Client: The target is an adhesin from Aeromonas, possibly just one domain of it. Where does my 64-residue minibinder sit on it?

Target sequence: MKTYIALAIIPLSAFAPQSQAENRVDLGSQALSNIRGAMGVNMVAGNNNQQGNLAAIALSGPAIVQFSQQNQSTTNLNGNQSVAILGSALSQSQGLVGINQGAGEANQQLNAFALSLDDSGIGVVTDINLSTSVAKTPSGKVPSNTTTSIYLDDNALTGSKGVIQVNQVTGQGNQAVNMVSLPLAGAVTTSP

Starting binder: MSSDEALKEAKRKAREELEKQIKEAKEKGKRISGAIVVNMNPVFDEDGELLKYQVNVQTEVVPA

The predicted pose of the binder on its target:
């Protein structure tokens, strides 16, 4: 008789204090280093952004992740949008780490992980449905004077192992998804 | 490869791809507006061993 356990971790959406001229999210040097286990982090500046870190880990039977989001925005993107992972952030970490970092409007970001530890089980990530509607304004679409940047330091993630899923998004109406499904049964030996 | 080597390669690939897309946009008299996506995700073989980190870089290009 097989029993499976599905675990979904869905963090609440967060809105940073609204900046009228700039949306900026920095993950600082040394941040989130030496993490062991499972961690999902959502960082966002701007409006109507949706972020999720989902995990299903089954001791027996299948591990299943399913997810659906709808998003709408009437807000035009203004000002500069930037995200950065600085210095040695996320270094020396082991396990399951899901990071979503966004700056902007109406973006959707998802990290999904499904792992079955059962010999006959499988990990399944299925039916991921993300949709976004961004209403046009009389002034048109995203203004041409908006700049964007994404930065990932060379030292970030150094020495980290396991399942690390990173989404960095700037702008408006973007969808970014990382999905991992693992049918692991018993021990897995890492080899070159 | 080791996880550290795979992550280092993924970071390098993401940077190179983004720089390439920015350069191509500028050469066409265009600019990147509004949307940059960079995501990194591990890829495993049938035995559950890490093969690489898959990197996706997306930009939205508009007239300058």

Consultant: The site is a set of strands and loops in the C-terminal part of the target sequence. The binder's first strand pairs with the target backbone at V166, Q168 and T170, its helix lies along the loop from D154 to K161, and its second strand reaches I164. Every structure and binding effect here is computed, and none is measured.

Client: Take the best design so far as the parent sequence for each mutant. What happens with A35P and P42A?

Consultant: Both are in the first strand, where A35 grazes the target around T170 and P42 rests against its V163 and V180. The mutant ranks far lower. It has no reliable placement on the target, so contacts cannot explain the result, though losing the proline ring at 42 may contribute.

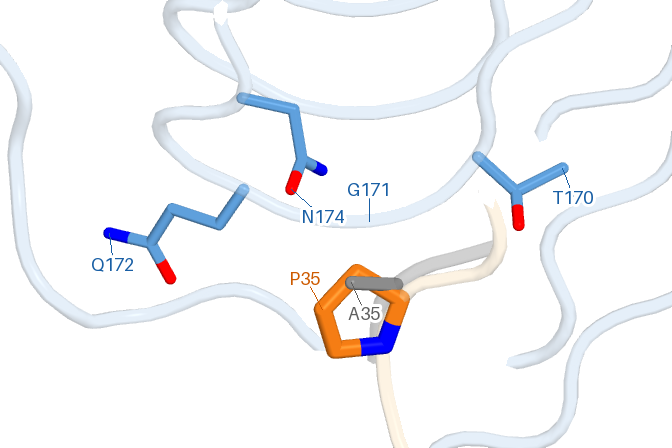
Binder mutation A35P, with the old side chain gray, the new one orange, and target residues T170, G171, Q172 and N174 blue. Here and below, any dashes link polar atoms that lie close in one sampled model; the discussion ignores those that don't recur across predictions.

Client: What about D47P with Y53F?

Consultant: D47 is a loop residue with no lasting target contact. Y53, in the second strand, lies against the target's I164 and hydrogen bonds to the backbone there and at G162. This is a much poorer predicted binder, with no dependable pose. Phenylalanine lacks the hydroxyl and proline restricts the loop, and either could be responsible.

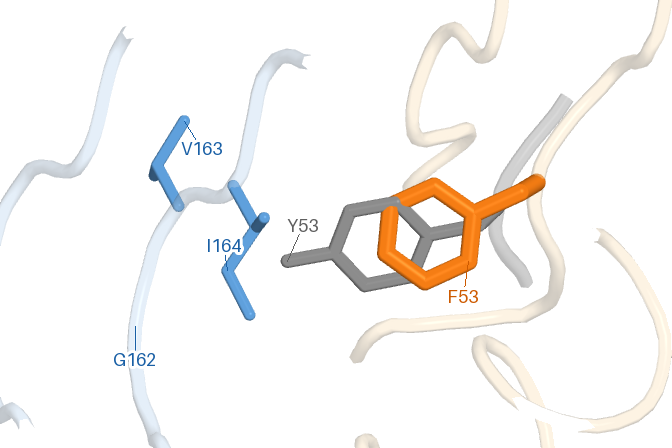
Y53F beside target residues G162, V163 and I164.

Client: And D47I with Y53H?

Consultant: These replace the same free loop residue and the same tyrosine bonded to the target's G162 and I164. The mutant ranks lower. I47 stays clear of the target, while H53 keeps the I164 hydrogen bond but loses the packing and the G162 bond, suggesting that the smaller ring fills this spot less well.

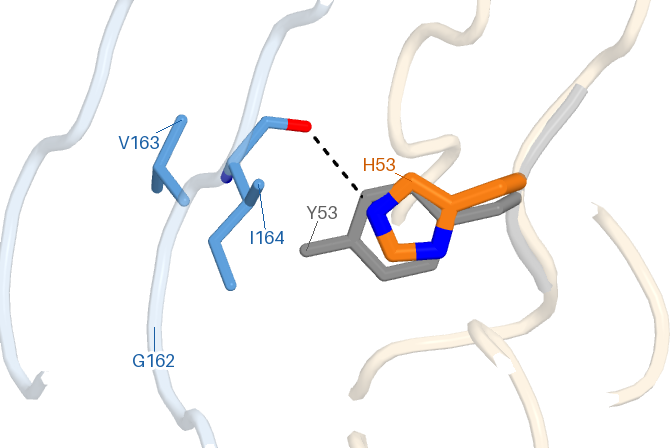
Y53H with the target's G162, V163 and I164.

Client: How does N39Q with E49K do?

Consultant: N39, in the first strand, hydrogen bonds to the target's N167 and V177 backbone, while loop residue E49 has no regular partner. The result is a better predicted binder and becomes the parent sequence. Q39 keeps the V177 bond, meets A176 and bonds to N178. Since K49 also lacks a partner, glutamine's extra reach is a plausible reason, though the mutations are not separated.

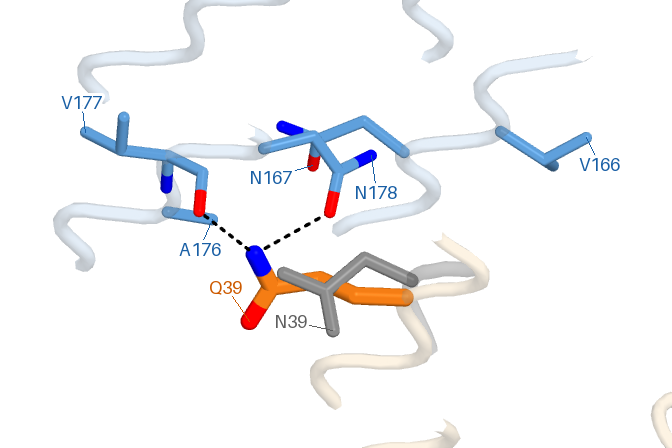
N39Q among target residues N167, A176, V177 and N178.

Client: What do D4Y and L7N do in the helix?

Consultant: D4 hydrogen bonds to the target's G159 backbone, and L7 nestles against its L157 and I164. The pair ranks far lower, and its position on the target is uncertain. A polar asparagine may suit that hydrophobic patch badly, or tyrosine may crowd the loop.

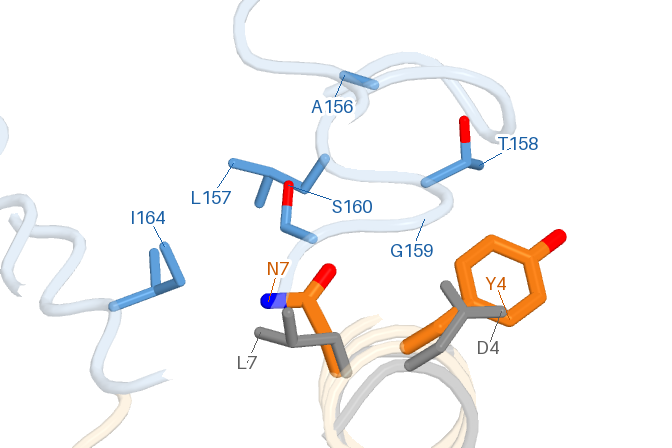
D4Y and L7N overlaid on the parent's pose, near target residues L157, G159 and I164.

Client: How about R15N and E46D?

Consultant: Helix residue R15 forms a salt bridge with the target's D154 and bonds to its L152 backbone. E46, in a loop, only brushes the target's L184. This mutant is a poorer predicted binder. N15 still hydrogen bonds to D154 and D46 remains marginal, so the lost charge pairing is the likelier cause.

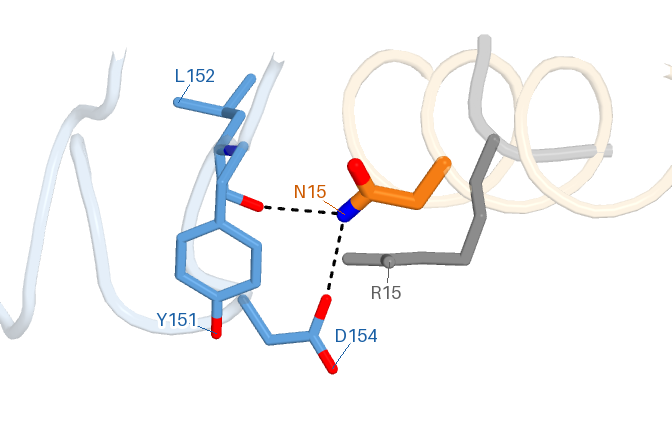
R15N near target residues Y151, L152 and D154.

Client: What comes of A35T with P42N?

Consultant: A35 lightly touches the target's T170, and P42 sits on its V163 and V180. The mutant ranks far lower, with no trustworthy pose. Both alanine and asparagine at 42 accompany large drops, hinting that proline suits those valines, but position 35 changes each time too.

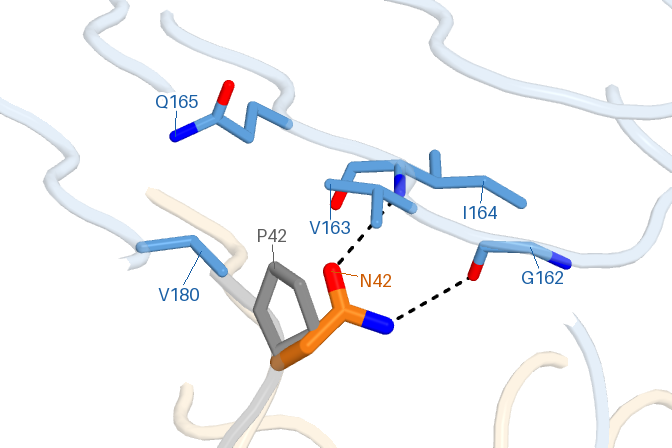
P42N beside the target's V163, I164, Q165 and V180.

Client: And M40L with E60N?

Consultant: M40 uses its backbone to bond with the target's V166 and N178, while E60, in the second strand, makes no consistent contact. This one ranks higher, and both mutations enter the parent sequence. L40 keeps those bonds and adds packing against the target's L152 and V166, and N60 meets V142. Branched leucine may fit the hydrophobic surface better, and a neutral residue at 60 may approach more easily.

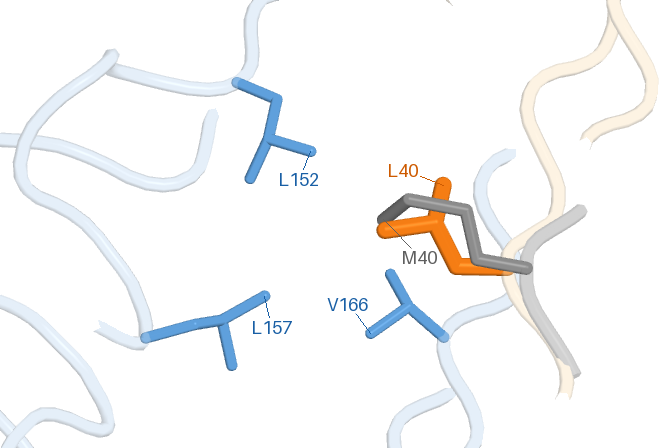
M40L with target residues L152, L157 and V166.

Client: What is the effect of K11R and R15L?

Consultant: Helix residue K11 lies against the target's L152 and D154 and bonds to the backbone of D154 and A156. R15 supplies the salt bridge to D154. The mutant is a far poorer predicted binder and cannot be placed with confidence. Altering both basic residues probably disrupts the hold on this loop.

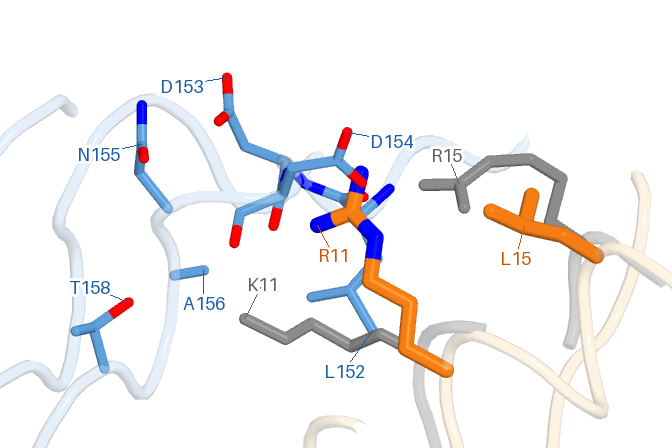
K11R and R15L overlaid on the parent's pose, by target residues L152, D154 and A156.

Client: And K11R with R15I?

Consultant: The same contacts with the target's L152, D154 and A156 are at stake, and this mutant also ranks far lower. R11 holds only A156, while I15 hardly reaches D154. All the uncharged replacements at 15 accompany declines, which points toward the salt bridge, although K11R may add its own cost.

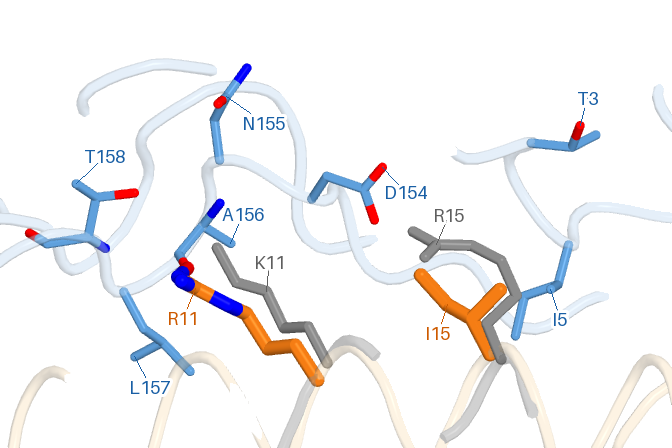
K11R and R15I near target residues D154, N155 and A156.

Client: What about I36W and Y53I?

Consultant: I36, in the first strand, touches the target's G140 and T148 and pairs with its T170 backbone. Y53 bonds to the target's I164 backbone. A much poorer predicted binder results, without a reliable pose. Tryptophan may be too bulky at 36, and isoleucine at 53 has no side-chain hydrogen bond to offer.

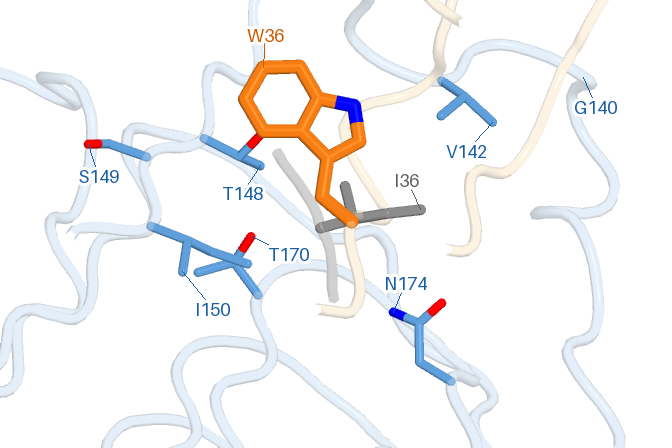
I36W among target residues G140, T148, I150 and T170.

Client: How do A35P and I36A fare together?

Consultant: A35 now contacts the target's I150 and bonds through its backbone to T148 and T170, while I36 leans on G140 and T148. The mutant ranks higher and becomes the parent sequence. Both positions keep their backbone bonds, and P35 adds packing on the target's S149. The binder's S33 gains bonds to the T146 and T148 backbone, and K11 to that of D153. A smaller residue beside a rigid proline may let the strand settle closer. Evidently A35P can be tolerated, at least alongside A36.

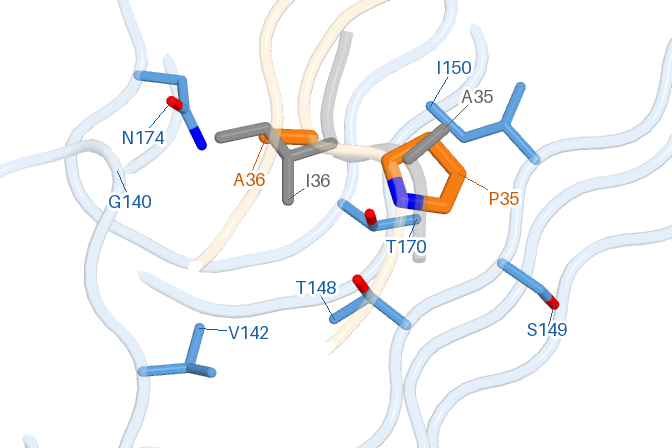
A35P and I36A with target residues T148, S149, I150 and T170.

Client: What happens with S33I and P35R?

Consultant: S33, early in the first strand, bonds to the target's T146 and T148, and P35 rests on its S149 and I150. This mutant ranks far lower. I33 loses steady contact, R35 turns to the target's N174, and the binder's G34 loses its bond to T148. That end of the strand seems to peel away.

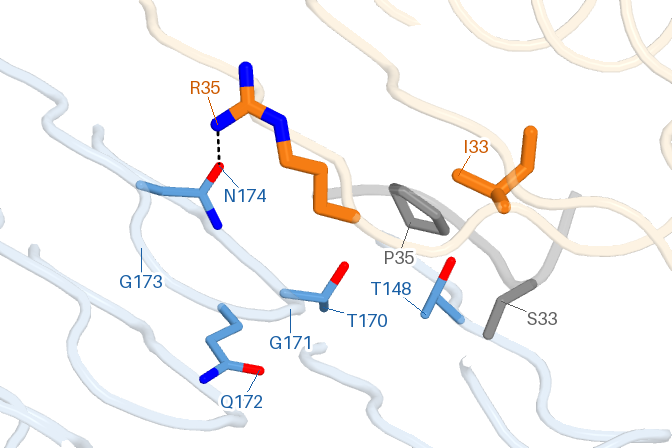
S33I and P35R near target residues T148, T170 and N174, with the parent overlaid on the mutant's pose.

Client: And P42S with P63A?

Consultant: P42 lies against the target's V180, and P63, in the tail, skims its V142 and S144. The mutant is a poorer predicted binder. S42 and A63 gain backbone bonds to the target's I164 and V142 respectively, but the binder shifts, losing the R15 salt bridge and F44's contact with target V163. The new bonds apparently do not make up for that.

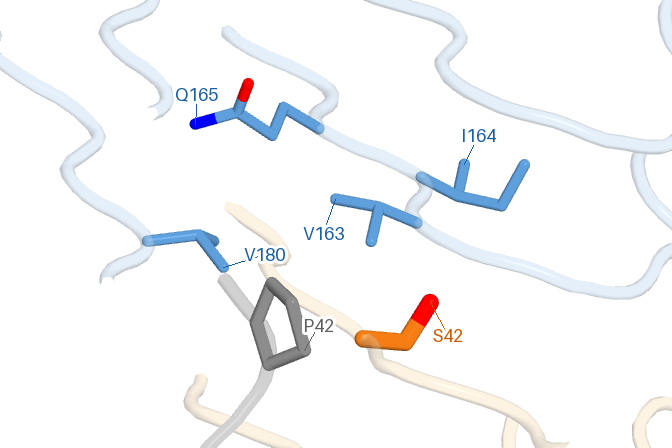
P42S beside target residues V163, I164, Q165 and V180.

Client: What do V37A and V62I change?

Consultant: V37, in the first strand, contacts the target's V169 and N174, while tail residue V62 grazes the region around P143. The mutant ranks about level with the parent sequence, which is kept. A37 makes only faint contact, and I62 meets the target's S144. Either the valine at 37 matters little or gains elsewhere offset its loss.

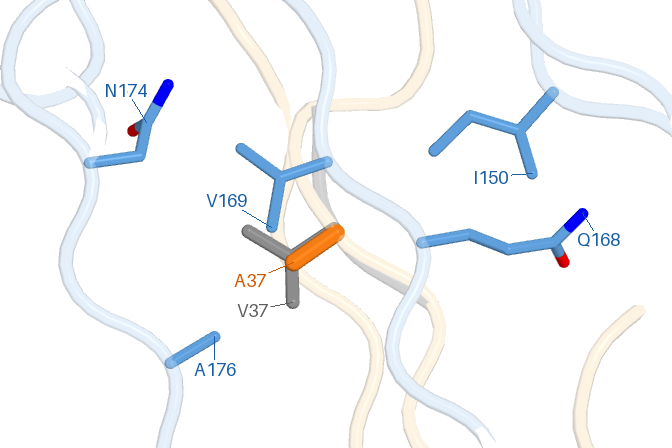
V37A near the target's Q168, V169 and N174.

Client: How about A36I and V38I?

Consultant: A36 and V38 pair with the target backbone at T170 and Q168, and V38 also touches I150. Together the mutations give a far poorer predicted binder. Those contacts survive and I36 regains G140 and T148, but the binder's S33 loses bonds to T146 and T148. This fits the idea that bulk at 36 keeps the strand's start from seating, though V38I may share the blame.

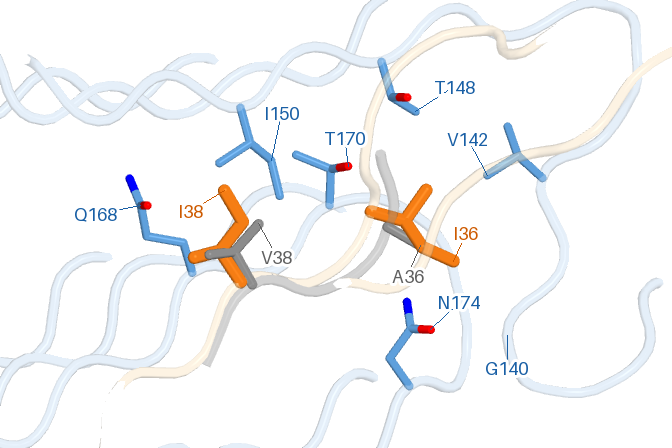
A36I and V38I with target residues G140, T148, I150, Q168 and T170.

Client: What about E46D with N60R?

Consultant: E46 just reaches the target's L184, whereas N60 now touches its V142 and hydrogen bonds to T148 and the T170 backbone. The mutant ranks far lower. Neither new residue holds a contact, the pose moves, and the binder's S33 lets go of T148. Arginine may be too long for the space asparagine fills, but E46D is never seen alone and cannot be cleared.

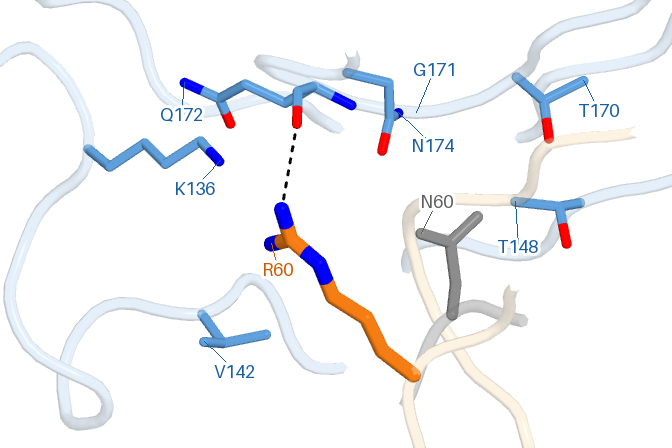
N60R near target residues V142, T148 and T170.

Client: And Q39L with P63N?

Consultant: Q39 lies against the target's N167 and A176 and bonds to its V177 backbone, while P63 makes glancing contact with V142 and S144. This is a much poorer predicted binder, with no dependable placement. Losing the amide at 39 is a reasonable guess, but there are no contacts to confirm it.

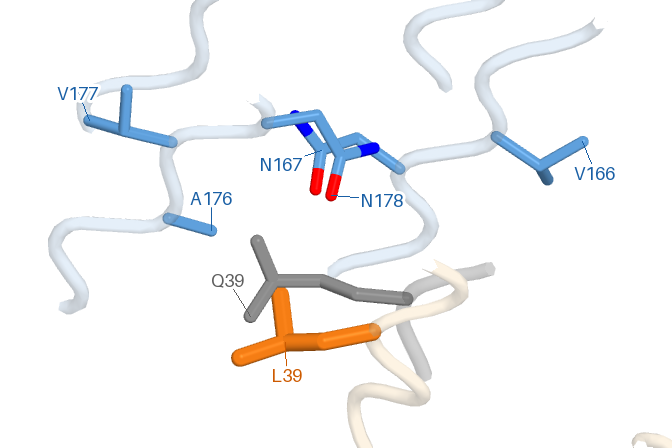
Q39L overlaid on the parent's pose, by target residues N167, A176 and V177.

Client: Which design comes out best overall?

Consultant: The one carrying A35P, I36A, N39Q, M40L, E49K and E60N. It is a far better predicted binder than the start, and its interface is modelled with confidence.

Final binder: MSSDEALKEAKRKAREELEKQIKEAKEKGKRISGPAVVQLNPVFDEDGKLLKYQVNVQTNVVPA

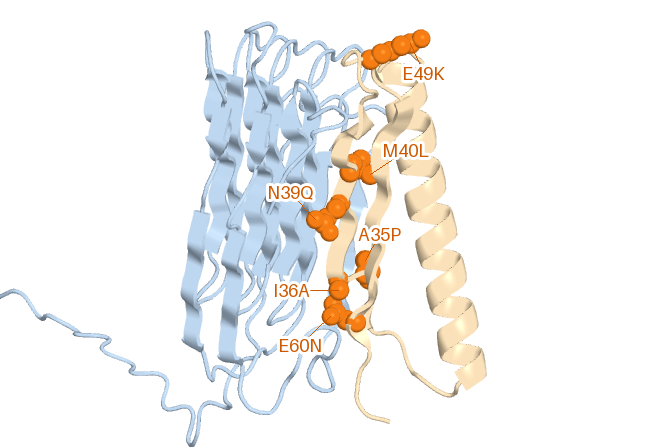
The final complex, with the target pale blue, the binder pale orange, and side chains that differ from the start as orange spheres.

Client: So what does this target want from a binder?

Consultant: The predictions favor a strand, binder positions 33 to 42, whose backbone bonds to the target's T148, T170, Q168 and V166. They prefer compact residues at its start, with serine at 33, proline at 35 and alanine at 36. Farther along they favor valine at 38, a glutamine amide at 39, leucine at 40 against the target's V166, and proline at 42 against V180. Just beyond, the binder's F44 covers the target's V163, V180 and L182, though no mutant tests it.

Around that strand, the favored binder has a hydrophobic residue at 7, lysine at 11 and arginine at 15 facing the target's D154 loop, tyrosine at 53 by I164, and a short polar asparagine at 60 by T148. Because the mutations come in pairs, each preference is an inference. With that caution, the predictions argue against bulk at 33, 35, 36 or 60, replacing proline at 42, removing the charge at 15, and stripping the hydrogen-bonding groups from 39 and 53.